Scientist: This site mixes exposed hydrophobic side chains, strand backbone and charged groups, so a binder has to cover greasy surface while accommodating polar neighbours. The target is an antibiotic biosynthesis monooxygenase from Flavobacteriaceae.

Its sequence is: MHAIIYKFNVIEDHENDFEIAWEKLTKAFMTYSGGLGSRLHKDSEGNYIAYAQWPDRETWKKAGSKLPENTKKWVKAMKDSSDGTEILHQMDVMNDLLIIK

The starting minibinder, of 78 residues, is: SIFSPAELQRLAEKIFFRAFFLLYGGLDLDPDDAAELERLFEIADNTNSQDELQRIFARVQELKAKQARKSAAMKANQ

This is the structural model for those sequences.
């Protein structure tokens, strides 16, 4: 299982737009692209950090190509609400002891 | 100048996200340009060559500029 940690530099006063777009796009990845879910976090400096989980790296790499046309507006909305995105980590999941609520 | 491994990783990330937005951001992209971007995206993911990554980034930037001119021309005709 493959995991990715993203950092998003969200534009001041665009936080709500970003959070909506992130939620919609993440649901689209889960529905259409094989995504296994994600968590969005806000750190003490106000940075948005997401953990995203995928079956493997190839599924993650091809995820955008699986998106239907009606979801592409959320890709644009995420781009328009942030100043950039970084990949902080790409990882293999070695042991999973998370409690699913 | 020779890039560090960290600088190469940041260049690859720039290529990844820029190609992702051009391909999947709802833009009016010519089919031939979209096919080229998909090939560039694949090559960029599979190389550690600084020269190759720099050429790919330059080409992605050209395709971005071409798309931006197309978008601007369409708005001017409305």
């Amino acid at each position: 299982m493959h995991a990715i940690i993203y950092k998003f530099n969200v534009i001041e006063d665009h936080e709500n737009d970003f959070e909506i777009a992130w939620e919609k796009l993440t649901k689209a990845f889960m529905t259409y692209s094989g995504g296994l879910g994600s968590r969005l976090h806000k750190d003490s400096e106000g940075n948005y950090i997401a953990y995203a989980q995928w079956p493997d790296r190839e599924t993650w790499k091809k995820a955008g190509s699986k998106l239907p046309e009606n979801t592409k507006k959320w890709v644009k909305a995420m781009k328009d609400s942030s100043d950039g995105t970084e990949i902080l980590h790409q990882m293999d999941v070695m042991n999973d002891l998370l409690i699913i609520k | 100048s020779i890039f560090s491994p960290a600088e190469l990783q940041r260049l690859a990330e720039k290529i990844f996200f820029r190609a992702f937005f051009l391909l999947y951001g709802g833009l009016d992209l010519d089919p031939d340009d979209a096919a080229e971007l998909e090939r560039l995206f694949e090559i960029a993911d599979n190389t550690n060559s600084q020269d190759e990554l720099q050429r790919i980034f330059a080409r992605v930037q050209e395709l971005k500029a071409k798309q931006a001119r197309k978008s601007a021309a369409m708005k001017a005709n409305q």

Colleague: Every effect we discuss rests on a model's assessment of a predicted interface, so structures and outcomes alike are computed, not measured.

Scientist: The starting design is our template until a candidate beats it. Glu13, in binder helix 1, rests against target Ile87, while Arg69 in helix 3 has no steady partner. Does Glu13Asn with Arg69Ile leave predicted affinity intact?

Colleague: No, predicted affinity drops sharply. Asn13 still touches target Ile87 and hydrogen-bonds to its backbone, while Ile69 makes no lasting contact. Losing the acid may matter, but the two mutations cannot be separated here.

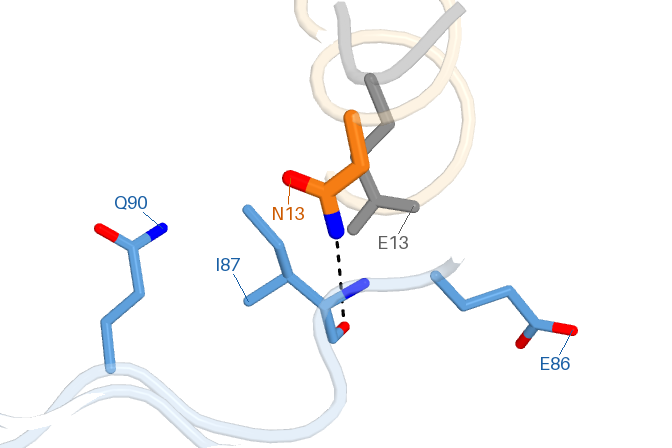
Glu13Asn near target Glu86, Ile87 and Gln90, with the old side chain gray, the new one orange and target residues blue. The close-ups each come from a single predicted structure, whose polar contacts are dashed; the description keeps to bonds found in a majority of the models.

Scientist: Asp45, in binder helix 2, forms salt bridges with target Arg57 and Lys61. Say whether Asp45Val hurts or helps modelled binding.

Colleague: It hurts, in the model. Val45 touches target Lys61 and its backbone hydrogen-bonds to Arg57, while binder Asn46 bonds to that lysine. These probably cannot replace the charge pairing.

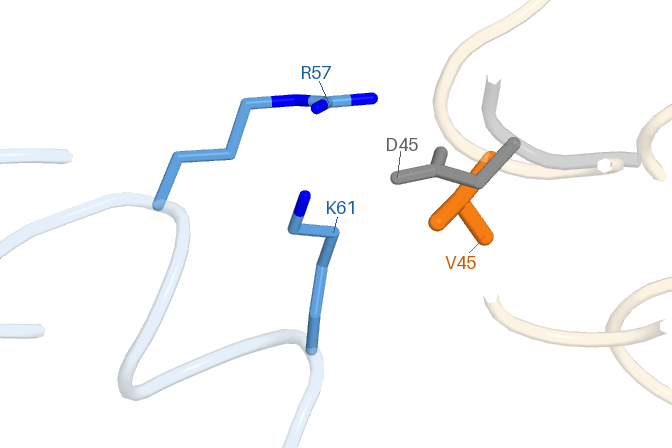
Asp45Val beside target Arg57 and Lys61.

Scientist: Phe21, in binder helix 1, lies against target Lys76 and Lys79. Does Phe21Leu favour predicted binding or disfavour it?

Colleague: It strongly disfavours it, with no reliable placement predicted for the binder. Leucine may be too small to replace the ring against the lysines' hydrocarbon stems.

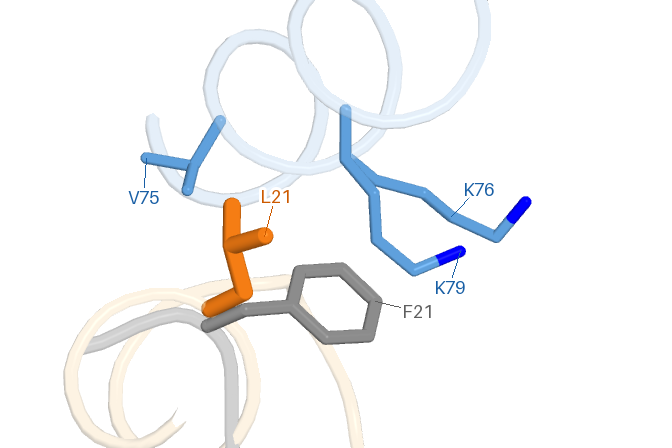
Phe21Leu with target Val75, Lys76 and Lys79.

Scientist: Phe17, on the same helix, contacts target strand residues Tyr6, Thr85 and Ile87. How does Phe17Asn compare with the template in expected affinity?

Colleague: The predictions match closely, so the template stays. Asn17 retains target Ile87 and hydrogen-bonds to the Thr85 backbone. Binder Glu13 gains a bond to target Gln90, and binder Phe21 reaches target Met78, perhaps offsetting the missing ring.

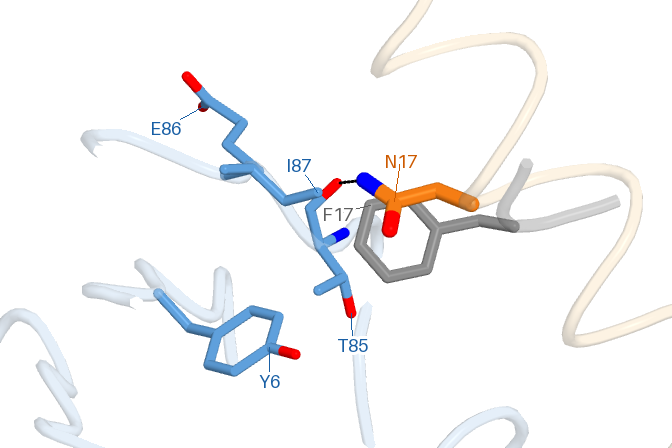
Phe17Asn against target Tyr6, Thr85, Glu86 and Ile87.

Scientist: I need a binder at least as good as the template. Is Phe17Leu, replacing that same strand-facing ring, predicted to clear that bar?

Colleague: Yes, it surpasses it and becomes the template. Leu17 lies along target Thr85, Glu86 and Ile87, and the contacts with target Gln90 and Met78 appear again. Since asparagine also brings those, leucine's own fit is the likelier advantage.

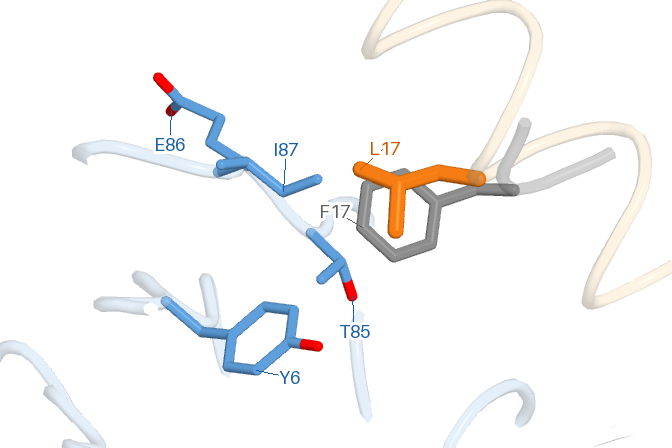
Phe17Leu against target Tyr6, Thr85, Glu86 and Ile87.

Scientist: Binder Phe21 now touches target Val75, Met78 and Lys79. Binder Asp45 pairs with target Arg57 and Lys61, near the like-charged Glu58. Is Phe21Leu with Asp45Leu a stronger binder in the model?

Colleague: No, it is predicted to be far weaker, and its position is uncertain. That fits the earlier damage from Phe21Leu, though the share due to Asp45Leu is unknown.

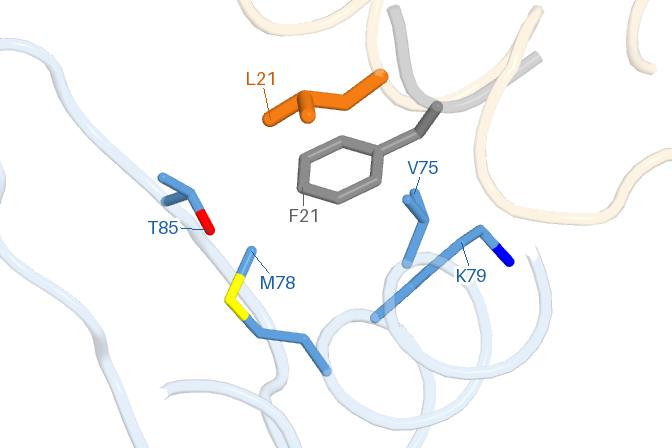
Phe21Leu, overlaid on the template's pose, with target Val75, Met78, Lys79 and Thr85.

Scientist: Binder Glu13 touches target Ile87 and hydrogen-bonds to Gln90. Does Glu13Asp leave computed affinity intact?

Colleague: Yes, computed affinity holds, and the template keeps Glu13. Aspartate preserves both interactions, suggesting that a shorter acid reaches well enough.

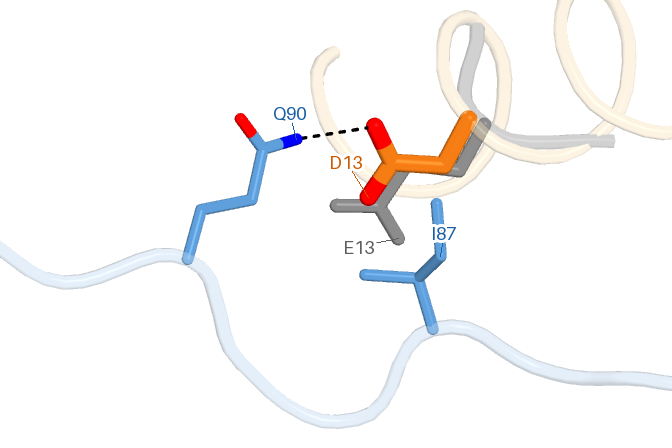
Glu13Asp beside target Ile87 and Gln90.

Scientist: Binder Leu17 covers target Thr85, Glu86 and Ile87. Say whether Leu17Lys hurts or helps predicted binding.

Colleague: It hurts badly, and the model finds no dependable binding arrangement. Partly burying a charge is probably costly, even with target Glu86 nearby.

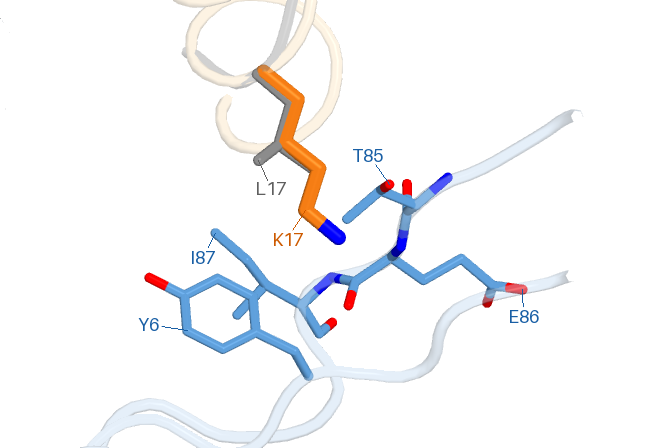
Leu17Lys, overlaid on the template's pose, with target Tyr6, Thr85, Glu86 and Ile87.

Scientist: Phe41, in binder helix 2, leans on target Lys61. Does Phe41Asp favour modelled binding or disfavour it?

Colleague: The prediction favours it, making this the template. Asp41 forms a salt bridge with target Lys61, which binder Glu42 gives up, and binder Asp45 no longer sits close to target Glu58. An acid seems to suit this lysine better than a ring.

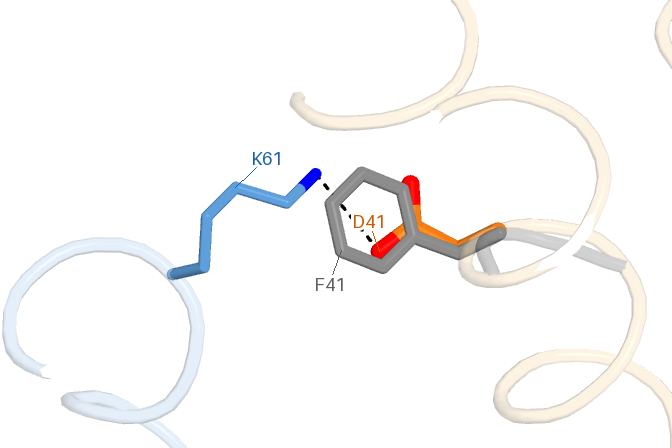
Phe41Asp beside target Lys61.

Scientist: Ala12, in binder helix 1, has no steady contact with the target. How does Ala12Lys compare with the template in predicted affinity?

Colleague: It comes out about level and is not kept. The lysine finds no partner either, which probably explains the indifference.

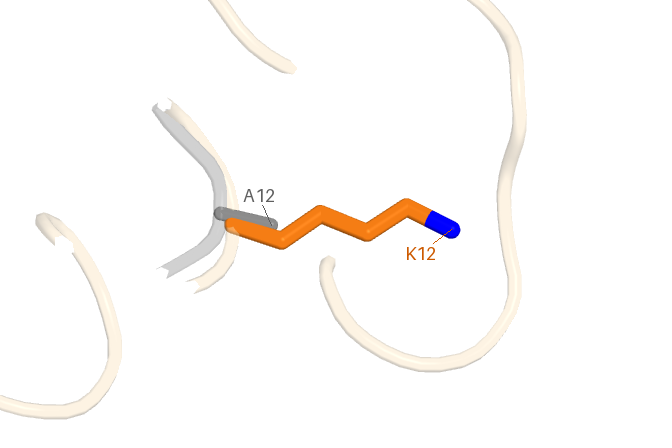
Ala12Lys, with no target residue close enough to draw.

Scientist: Glu38, in binder helix 2, also lacks a regular target partner. Is Glu38Lys expected to be at least as good as the template?

Colleague: Yes, it is expected to match it, without replacing it. Lys38 stays unengaged, so the target apparently tolerates this charge reversal.

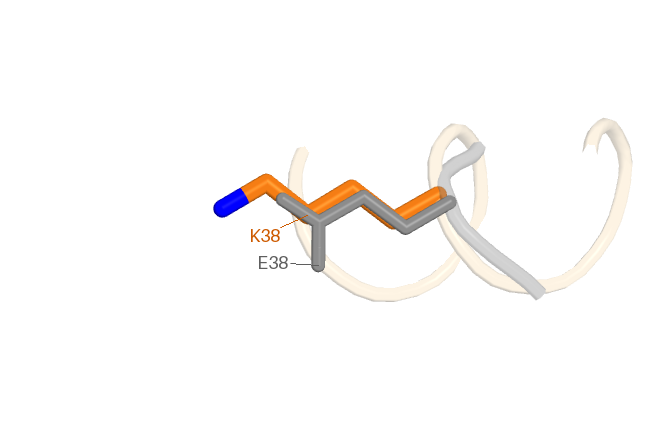
Glu38Lys, with no target residue near enough to show.

Scientist: Binder Asp41 pairs with target Lys61, and binder Asp45 with target Arg57 and Lys61. Is Asp41Pro with Asp45Gln predicted to bind more strongly?

Colleague: No, the prediction is weaker. Pro41 loses contact, while Gln45 touches and hydrogen-bonds to target Lys61, and binder Tyr24 gains target Val75. The lost salt bridges may be responsible, though proline could also disturb the helix.

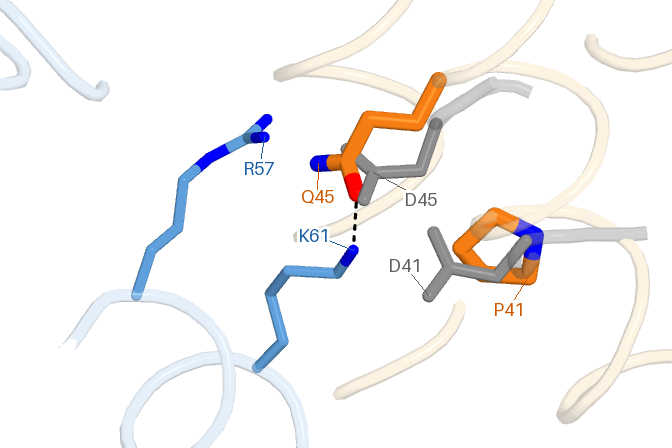
Asp41Pro and Asp45Gln with target Arg57 and Lys61.

Scientist: Lys64 and Ser71, in binder helix 3, make no lasting target contacts. Does Lys64Glu with Ser71Glu leave predicted affinity intact?

Colleague: Predicted affinity actually increases, and both mutations enter the template. Glu71 forms a salt bridge with target Lys76, while Glu64 stays unpaired. Binder Leu23 gains a backbone hydrogen bond to target Lys72, and binder Tyr24 bonds to the target's Ser65 backbone and touches Val75. The bridge is a plausible cause, but neither mutation is assessed alone.

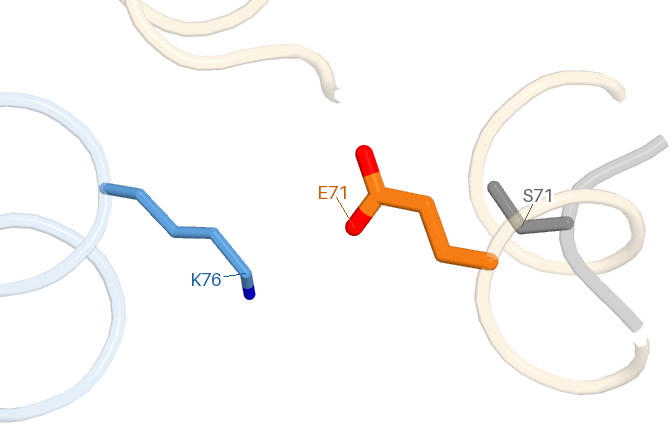
Ser71Glu beside target Lys76.

Scientist: Binder Glu13 still meets target Ile87 and Gln90. Does Glu13Phe favour computed binding or disfavour it?

Colleague: Computed binding suffers greatly. The ring touches both residues but loses the hydrogen bond. Binder Leu23 and Gly26 also lose backbone bonds to target Lys72, and binder Leu27 leaves target Lys76. Together with the aspartate and asparagine candidates, this suggests that position 13 prefers an acid.

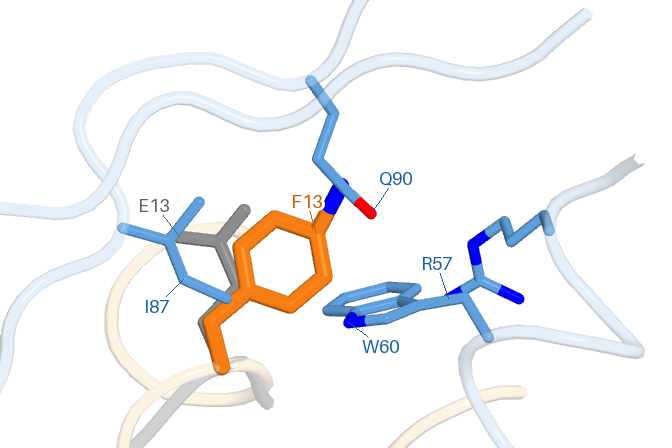
Glu13Phe among target Arg57, Trp60, Ile87 and Gln90.

Scientist: Tyr24, in binder helix 1, contacts target Gly64, Ser65 and Val75, while binder Asp45 bridges target Arg57 and Lys61. How does Tyr24Arg with Asp45Gln compare in modelled affinity?

Colleague: It is predicted to fall short of the template. Arg24 keeps target Val75 and bonds to the Gly64 backbone, but approaches positive Lys72. Gln45 merely touches target Lys61. The contacts of binder Leu23, Gly26 and Leu27 disappear, while binder Asp28 pairs with target Lys72 near negative Glu69. Repulsion and lost bridges could both contribute.

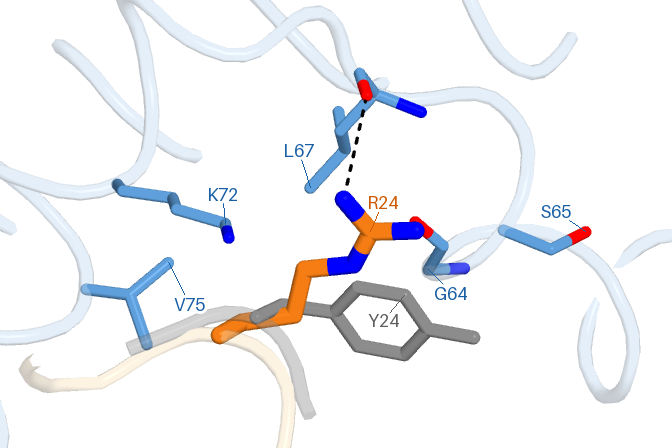
Tyr24Arg among target Gly64, Ser65, Leu67, Lys72 and Val75.

Scientist: Gly26, in a binder loop, hydrogen-bonds through its backbone to target Lys72. Is Gly26Glu predicted to meet the template's standard?

Colleague: Yes, it matches it, and the template stays. Glu26 keeps that bond and pairs with target Lys76. However, binder Leu27 shifts from target Lys76 to Lys72, and binder Tyr24 loses target Val75, so gains and losses may cancel.

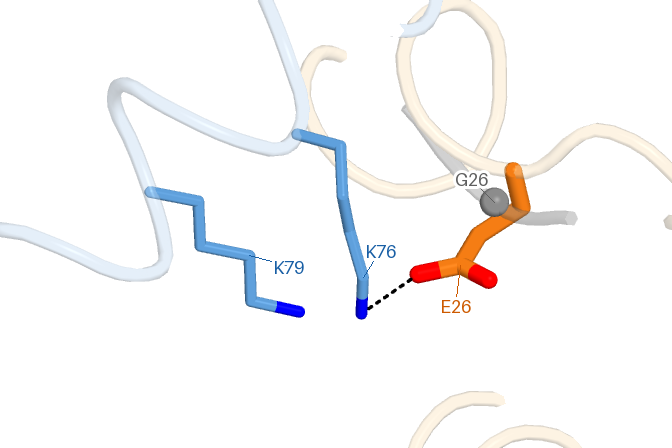
Gly26Glu near target Lys76 and Lys79.

Scientist: Binder Leu17 still lies along target Thr85, Glu86 and Ile87. Is Leu17Tyr expected to be a stronger binder?

Colleague: No, it is expected to be weaker. Tyr17 touches only target Thr85, bonding to its backbone. Binder Phe16 picks up target Ile87, and binder Leu23 loses its bond to target Lys72. As with phenylalanine, a ring seems to fit less well than leucine.

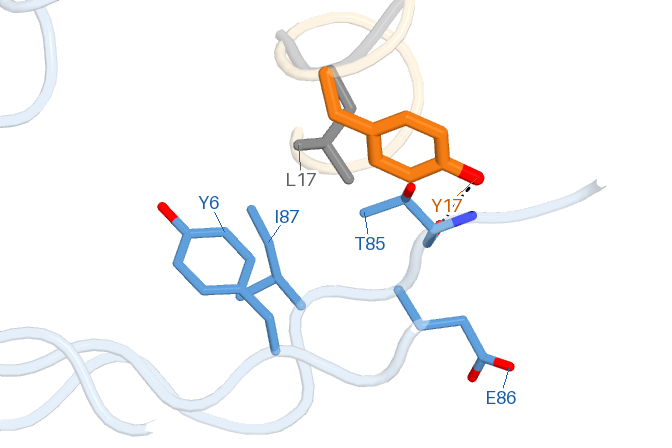
Leu17Tyr against target Tyr6, Thr85, Glu86 and Ile87.

Scientist: Which candidate is best overall?

Colleague: The one carrying Phe17Leu, Phe41Asp, Lys64Glu and Ser71Glu. It ranks far above the start, with a confidently predicted interface.

Its sequence is: SIFSPAELQRLAEKIFLRAFFLLYGGLDLDPDDAAELERLDEIADNTNSQDELQRIFARVQELEAKQARKEAAMKANQ

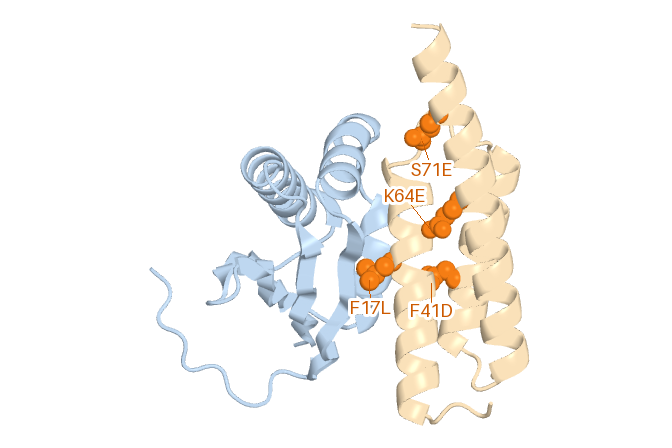
The whole final complex, with the target pale blue, the binder pale orange and side chains that differ from the start as orange spheres.

Scientist: What does this target want from a binder?

Colleague: The predictions favour a hydrophobic face on helix 1, with leucine at binder position 17 along the target strand and phenylalanine at 21 against target Val75, Met78 and Lys79. Binder Phe16, Phe20 and Tyr24 complete that face, though none is varied alone.

Around it they favour acids: at binder position 13 for target Gln90, at 41 and 45 for the target's Arg57 and Lys61 patch, and possibly at 71 for target Lys76. Binder positions 12 and 38 tolerate lysine without benefit. The predictions argue against lysine or a ring at 17, shrinking Phe21 to leucine, and replacing the acids at 13 or 45 with neutral side chains.